A binder for the bacterial chemotaxis protein CheW faced a problem of mixed chemistry. The site was built largely from β-strands, with a short stretch of helix and a few loop residues alongside, and it placed isoleucines and valines next to arginines and a glutamate. Nonpolar groups benefit from being covered, whereas charged groups pay for any water they lose, and a single small protein had to accommodate both.

The target sequence was: MEEYQLVVFRLGKEEYGVDIAKVQEIVRIQEITRIPQAPSFVEGIVNLRGKIIPIVDLKKRFNLEGEEVSERDKRVIVVNVSNQTIGIVVDSVSEIIRISREDIEPPPPIVAGIEAAYIEGVGKIDKRLIILLNIEKILTEKEKEEIKALKVS

The starting design, an 88-residue minibinder, was: SKKKLKELVEKAVEEAKKQIPKIAERNIIVSANDEKVEIEVDGVKSVMYEYSDIALNKNPKTGFVLMIMQLDDNTVLLSVEGKEIIVQ

Predicted structure:
């Protein structure tokens, strides 16, 4: 039987999951250094132990309305996307879960205001609905190339 | 000081060993210095720094995953094998 192991996080009122295999680490949000000519989907960069990590805010990326959350609760999930390391800003991180692929349904055309193209599926566990993000799809191929250009020198 | 966080992490690991046989099988070492708490599971290292209050320990060879998170100054959550253990 195949299973996902997911890092569970929040954007607004909904819970999301990302495949643990894509997650490098999870860090407290740090001061983001803005880059004036960066693409609009990039909040800026963070220097993580000498490594420059571009930061994407998924609430802004998906045009989600969100409640204000304490900056203390915010985290950056550092993920690997198409041989790129990026950070995604989330409102909080709660746990690691295991969920059977059998319990993951295809996404409806829109779930939580997000197009199905960004979503691998929707899982239910203990009356919770977990929106499994397709982390490889949150950036277009053009956007992935733009991020590579930011890392030059 | 990281001494209190180290003690909370150790307490969470010992409680996990009591409840979860797969954790009891693991060689888990917790250490600390002034900058970090380090958790080593079967030789795989993960760390908690001031700016990284979540340790994600994952072993790609075995598929074992353990997460430790500091919820506040006195509280640690350990998430493993679909279970959560909270200690104070």
């Amino acid at each position: 039987m195949e299973e996902y192991q997911l890092v569970v996080f929040r954007l607004g009122k909904e819970e999301y999951g990302v495949d643990i295999a894509k997650v490098q680490e999870i860090v407290r949000i740090q001061e983001i250094t803005r880059i004036p000519q960066a693409p609009s989907f990039v909040e800026g960069i963070v220097n993580l132990r000498g490594k420059i990590i571009p930061i994407v805010d998924l609430k802004k990326r998906f045009n989600l309305e969100g409640e204000e959350v304490s900056e203390r609760d915010k985290r950056v999930i550092v993920v690997n996307v198409s041989n790129q390391t990026i950070g995604i800003v989330v409102d909080s991180v709660s746990e690691i879960i295991r969920i059977s692929r059998e319990d993951i349904e295809p996404p409806p055309p829109i779930v939580a205001g997000i197009e199905a193209a960004y979503i691998e599926g929707v899982g239910k566990i203990d009356k919770r609905l977990i929106i499994l993000l397709n982390i490889e799809k949150i950036l277009t191929e053009k956007e992935k190339e733009e991020i590579k250009a930011l890392k030059v020198s | 000081s990281k001494k209190k966080l180290k003690e909370l992490v150790e307490k969470a690991v010992e409680e996990a060993k009591k409840q979860i046989p797969k954790i009891a099988e693991r060689n888990i070492i917790v250490s600390a210095n002034d900058e970090k708490v380090e958790i080593e599971v079967d030789g795989v290292k993960s760390v908690m720094y001031e700016y990284s209050d979540i340790a994600l320990n994952k072993n790609p060879k075995t598929g074992f995953v353990l997460m430790i998170m500091q919820l506040d100054d006195n509280t640690v959550l350990l998430s493993v094998e679909g279970k959560e253990i909270i200690v104070q």

All structures and outcomes here were predicted by computation rather than measured, and real binding may differ.

In the starting model, binder residues Ile54, Leu56, Val65 and Met67 covered a nonpolar patch that included Ile20, Val23, Ile26 and Ile96 of CheW. Around it, binder Asp53 formed salt bridges with target Arg28 and Arg75, and binder Glu81 paired with target Arg98. Each mutant added one substitution to the current lead, the best design up to that point, and was judged against it.

## Mutant 1: L77F

When L77F was made, predicted binding was comparable to that of the starting design. Leu77, on the binder's sixth strand, only grazed target Ser94. Phenylalanine reached target Glu95 as well, but both contacts were marginal, so the larger ring probably buried little additional surface. The starting design remained the current lead.

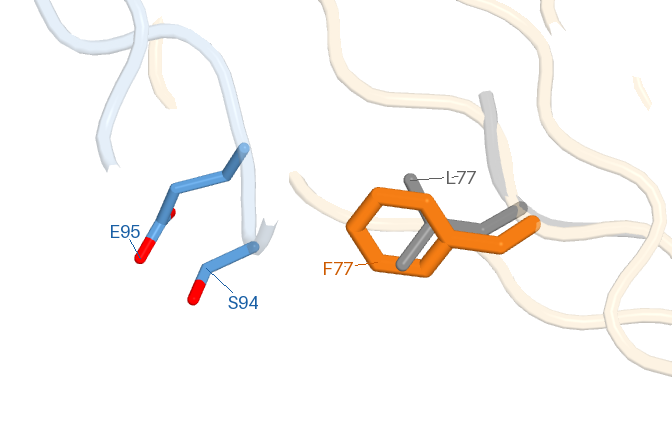
The L77F substitution beside target Ser94 and Glu95, with the old side chain in gray, the new one in orange and the target's residues in blue. Each close-up shows one of several predicted models, with close polar atoms joined by dashes; the discussion ignores those that don't recur across predictions.

## Mutant 2: K58Q

Against the current lead, K58Q was predicted to lose on binding. Lys58, on the binder's fourth strand, donated hydrogen bonds to the backbone of target Ile20 and Val23, where a short helix gave way to a loop. Glutamine kept these bonds, so the contacts alone did not explain the loss. Charge may have mattered, since carbonyl oxygens at the end of a helix generally welcome a cation more than a neutral amide. Lysine was retained.

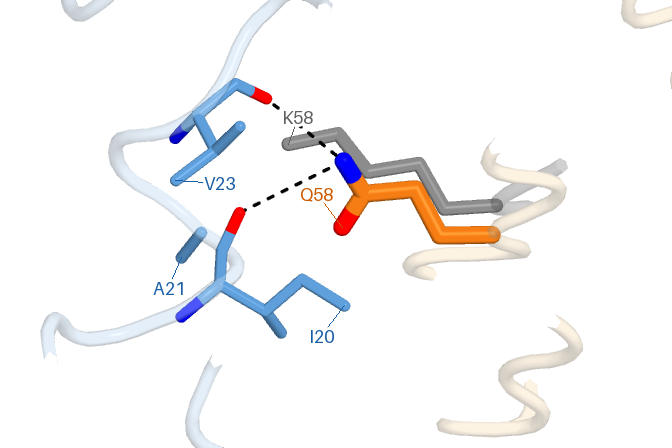
The K58Q substitution with target Ile20, Ala21 and Val23.

## Mutant 3: E84K

The computed binding outcome for E84K was a large gain over the current lead. Glu84, on the binder's seventh strand, had held its negative charge close to that of target Glu95, whereas lysine packed against the same residue. Exchanging repulsion for a complementary charge was the likely cause. The gain came even though binder Ser52 lost its hydrogen bond to the backbone of target Ile26, and binder Asp53 its salt bridge with target Arg28. This mutant became the current lead.

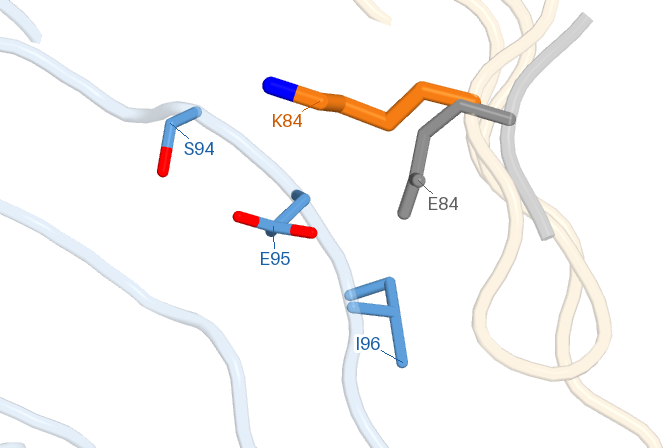
The E84K substitution with target Ser94, Glu95 and Ile96.

## Mutant 4: L71Y

With L71Y, the modelled complex seemed more loosely bound than the current lead. Leu71, on the binder's fifth strand, brushed target Arg72, and tyrosine found no lasting contact with CheW. So small a change at the interface hardly accounted for the result, although the bulky ring may have fitted the binder's own structure less well. Leucine stayed.

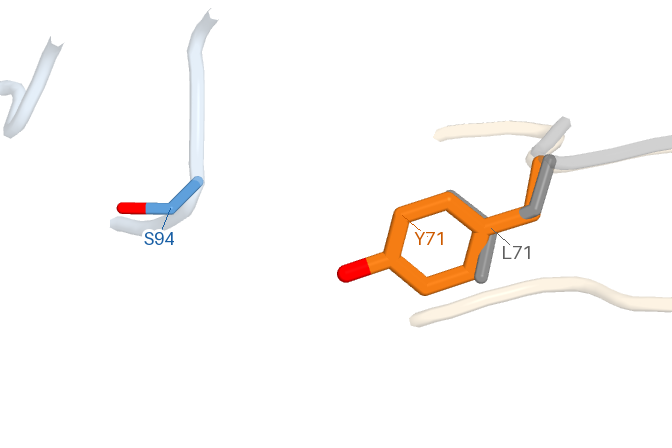
The L71Y substitution with target Ser94.

## Mutant 5: D53W

Once D53W was introduced, binding was expected to be poorer. In the current lead, the binder's loop residue Asp53 touched target Arg28 only lightly. Tryptophan lay against target Arg28 and Arg72, while binder Tyr51 and Ser52 gained packing with target Gln30 and Val27, respectively. However, binder Ile54 lost its contact with target Arg75. The added packing apparently could not repay that loss and the removal of a negative charge from an arginine-rich region, and the substitution was dropped.

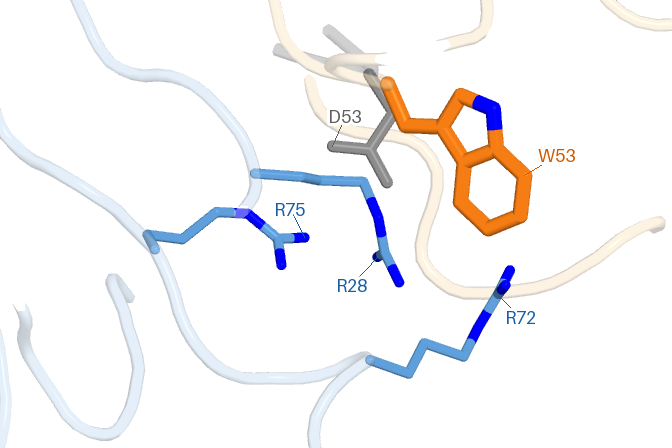
The D53W substitution with target Arg28, Arg72 and Arg75.

## Mutant 6: Y51N

Y51N roughly tied with the current lead on predicted binding. Tyr51, in the same binder loop, had no persistent contact with CheW in that design. Asparagine settled against target Gln30, binder Ser52 met target Val27, and binder Asp53 regained its salt bridge with target Arg28. These additions brought no clear advantage, perhaps because the loop could adopt several arrangements of similar energy. Tyrosine was kept.

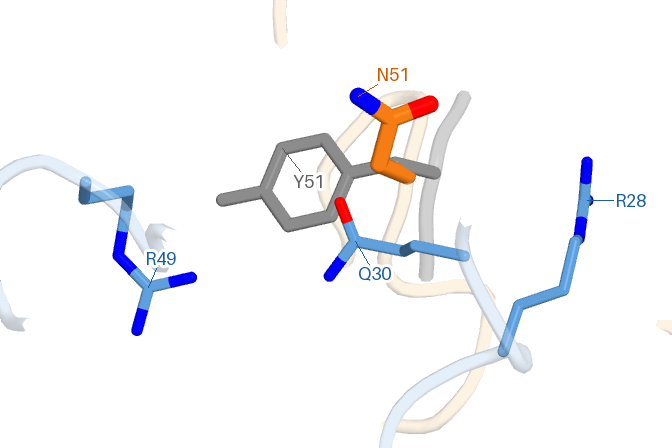
The Y51N substitution with target Arg28, Gln30 and Arg49.

## Mutant 7: D53M

For D53M, the predicted result was a large loss of binding relative to the current lead. Binder Asp53 had made glancing contact with target Arg28, but the methionine mutant could not be placed reliably on CheW, so its contacts offered no explanation. Taken with D53W, the result suggested that the nearby arginines favored a carboxylate over a nonpolar group, whether aromatic or flexible. Aspartate remained.

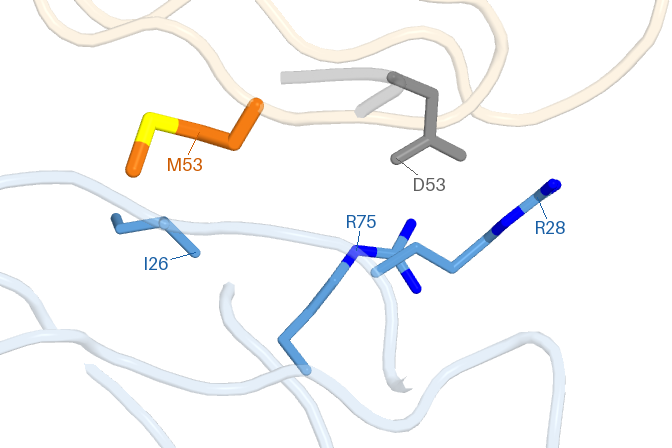
The D53M mutant laid onto the earlier design's pose, with target Ile26, Arg28 and Arg75.

## Mutant 8: V65A

With V65A, the complex seemed more tightly bound in the prediction. Val65, on the binder's fifth strand, had rested against target Gln5, Ile20 and Ile96, which alanine scarcely reached. Elsewhere, binder Ser52 recovered its hydrogen bond to the backbone of target Ile26, and binder Asp53 both packed and formed a salt bridge with target Arg28. Trimming the rigid, β-branched valine may have let the binder seat itself better as a whole. This mutant, carrying E84K+V65A, became the current lead.

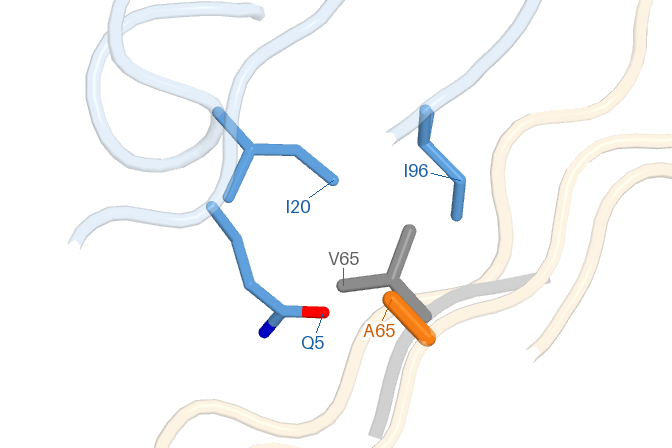
The V65A substitution with target Gln5, Ile20 and Ile96.

## Mutant 9: I54L

When I54L was made, computed binding stayed comparable to that of the current lead. Ile54, on the binder's fourth strand, contacted target Ile26, Arg75 and Val93, while leucine kept only Ile26. The two isomers are similarly hydrophobic, and covering target Ile26 may have been the main job of this position. The current lead was unchanged.

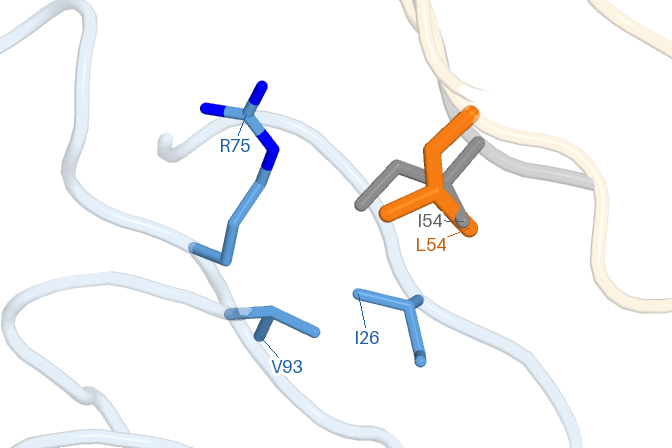
The I54L substitution with target Ile26, Arg75 and Val93.

## Mutant 10: M67H

Against the current lead, M67H lost heavily on predicted binding. Met67, on the binder's fifth strand, lay across target Val93, Glu95 and Ile96. Histidine kept the latter two but gave up Val93, and new packing between binder Leu56 and target Ile96 did not rescue it. A rigid, polar ring was probably ill suited to a largely nonpolar surface that flexible methionine could follow closely. Methionine was retained.

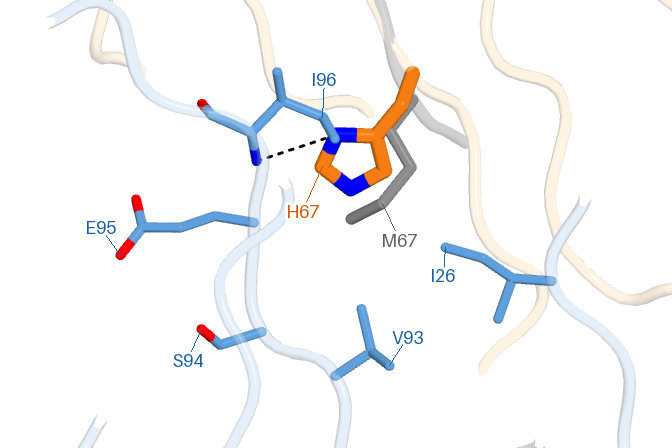
The M67H substitution with target Ile26, Val93, Ser94, Glu95 and Ile96.

## Mutant 11: A65H

The modelled binding outcome for A65H, compared with the current lead, was neither gain nor loss. Binder Ala65 only skimmed target Gln5, Ile20 and Ile96, whereas histidine packed against Gln5 and Ile20. Small size was therefore unlikely to be the whole reason that alanine had outperformed valine. Neither alanine nor histidine is β-branched, and neither pressed on target Ile96, so either feature may have mattered. Alanine stayed.

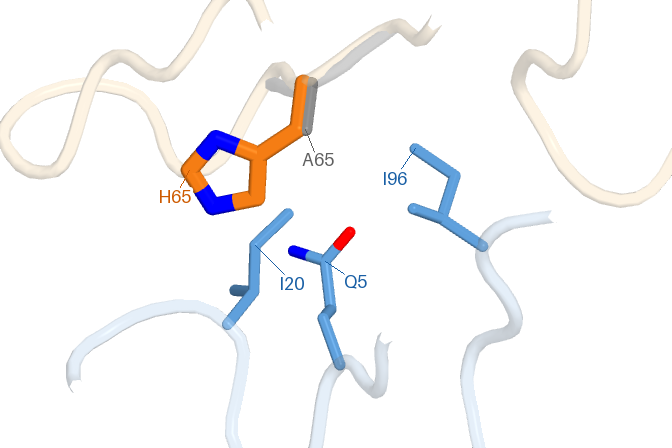
The A65H substitution with target Gln5, Ile20 and Ile96.

## Mutant 12: M67I

With M67I, the predicted complex seemed more loosely bound than the current lead. Of the target residues covered by binder Met67, isoleucine held Ile96 but lost Val93 and Glu95. A new main-chain hydrogen bond between binder Gly82 and target Ile96 did not make up the difference. The penalty was milder than with histidine, suggesting that nonpolar character helped but that methionine's reach also counted. The substitution was not kept.

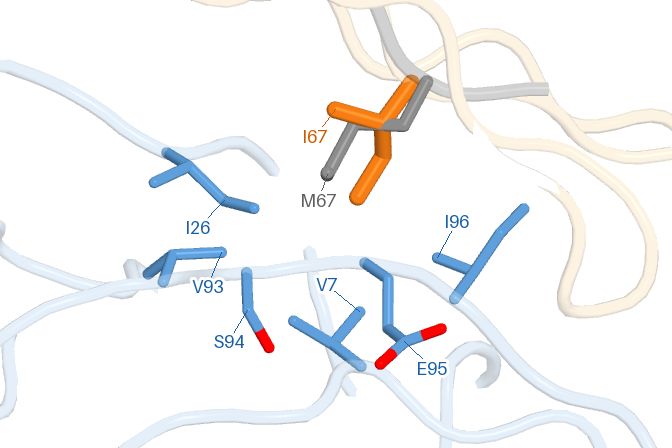
The M67I substitution with target Val7, Ile26, Val93, Ser94, Glu95 and Ile96.

## Mutant 13: D72S

After D72S, binding was expected to be much the same. Neither aspartate nor serine at this position on the binder's fifth strand made sustained contact with CheW. Binder Lys84 gained a salt bridge with target Glu95, but this may have been only a small adjustment between charges that were already close. The current lead stood.

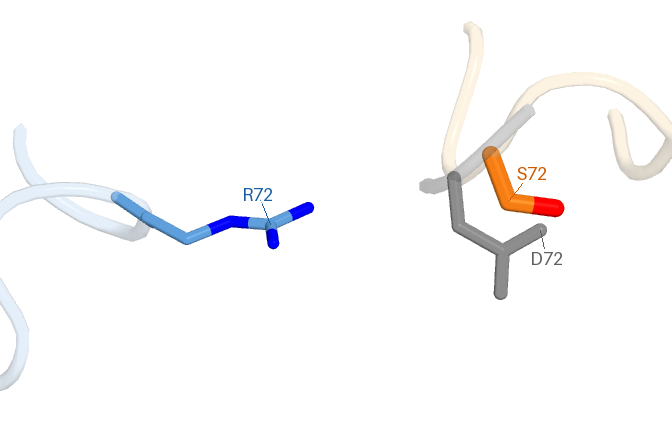
The binder's D72S substitution with target Arg72.

## Mutant 14: K58G

K58G was predicted to lose to the current lead on binding by a wide margin. Binder Lys58 had hydrogen-bonded to the backbone of target Ile20 and Val23 and also lay against Ile20. Glycine, with no side chain, lost all of these contacts and may have loosened the binder's strand as well. This fitted the smaller penalty for glutamine, which had removed the charge but preserved the hydrogen bonds. Lysine was again retained.

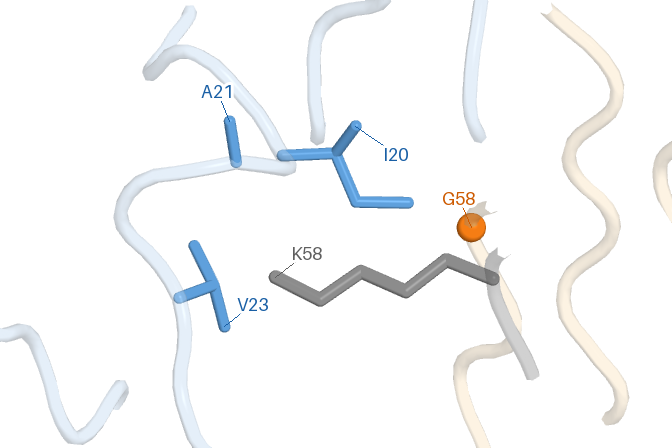
The K58G substitution with target Ile20, Ala21 and Val23.

## Mutant 15: Y49D

The computed binding outcome for Y49D was a gain over the current lead. The binder's loop residue Tyr49 had leaned against target Arg49, and aspartate replaced that packing with a salt bridge. A complementary charge apparently served this arginine better than an aromatic ring did. The substitution was carried forward.

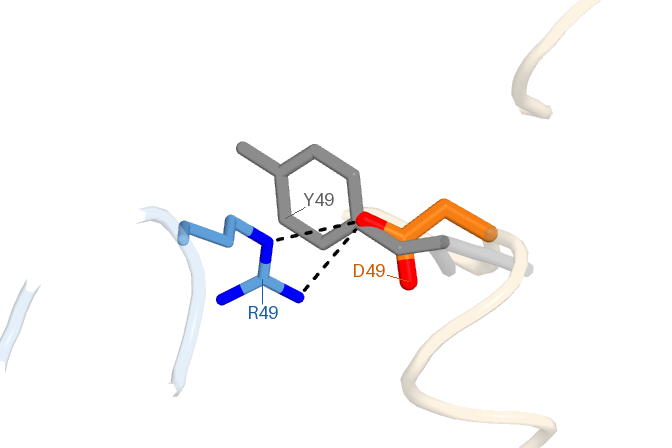
The binder's Y49D substitution with target Arg49.

## The final design and the preferences of CheW

The best design overall carried E84K+V65A+Y49D. Its predicted binding was far better than that of the starting design, and its interface was modelled with confidence.

Its sequence was: SKKKLKELVEKAVEEAKKQIPKIAERNIIVSANDEKVEIEVDGVKSVMDEYSDIALNKNPKTGFALMIMQLDDNTVLLSVEGKKIIVQ

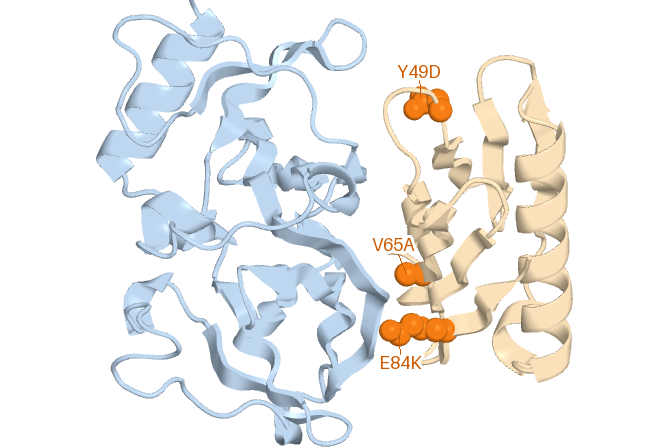
The whole final complex, with CheW in pale blue, the binder in pale orange and the substituted binder side chains Asp49, Ala65 and Lys84 as orange spheres.

The predictions favored a nonpolar center with a closely fitted shape. Binder position 67 did best with long, flexible methionine across target Val93, Glu95 and Ile96, while position 54 accepted isoleucine or leucine against target Ile26. Binder Leu56, which was never varied, covered target Ile20 and Val23, and Lys58 was the preferred partner for their backbone. At binder position 65, alanine was favored over valine, and histidine did about as well as alanine.

Around that center, the predictions favored charges opposite to those of CheW: aspartate at binder position 49 for target Arg49, aspartate at 53 for target Arg28 and Arg75, and lysine at 84 for target Glu95. The untested pairing of binder Glu81 with target Arg98 followed the same pattern. Larger rings at the peripheral binder positions 71 and 77 offered no benefit. The features to avoid in a binder, according to the models, were an acid facing target Glu95, a nonpolar replacement for Asp53, a polar ring or short branched chain in place of Met67, and loss of the charged side chain of Lys58.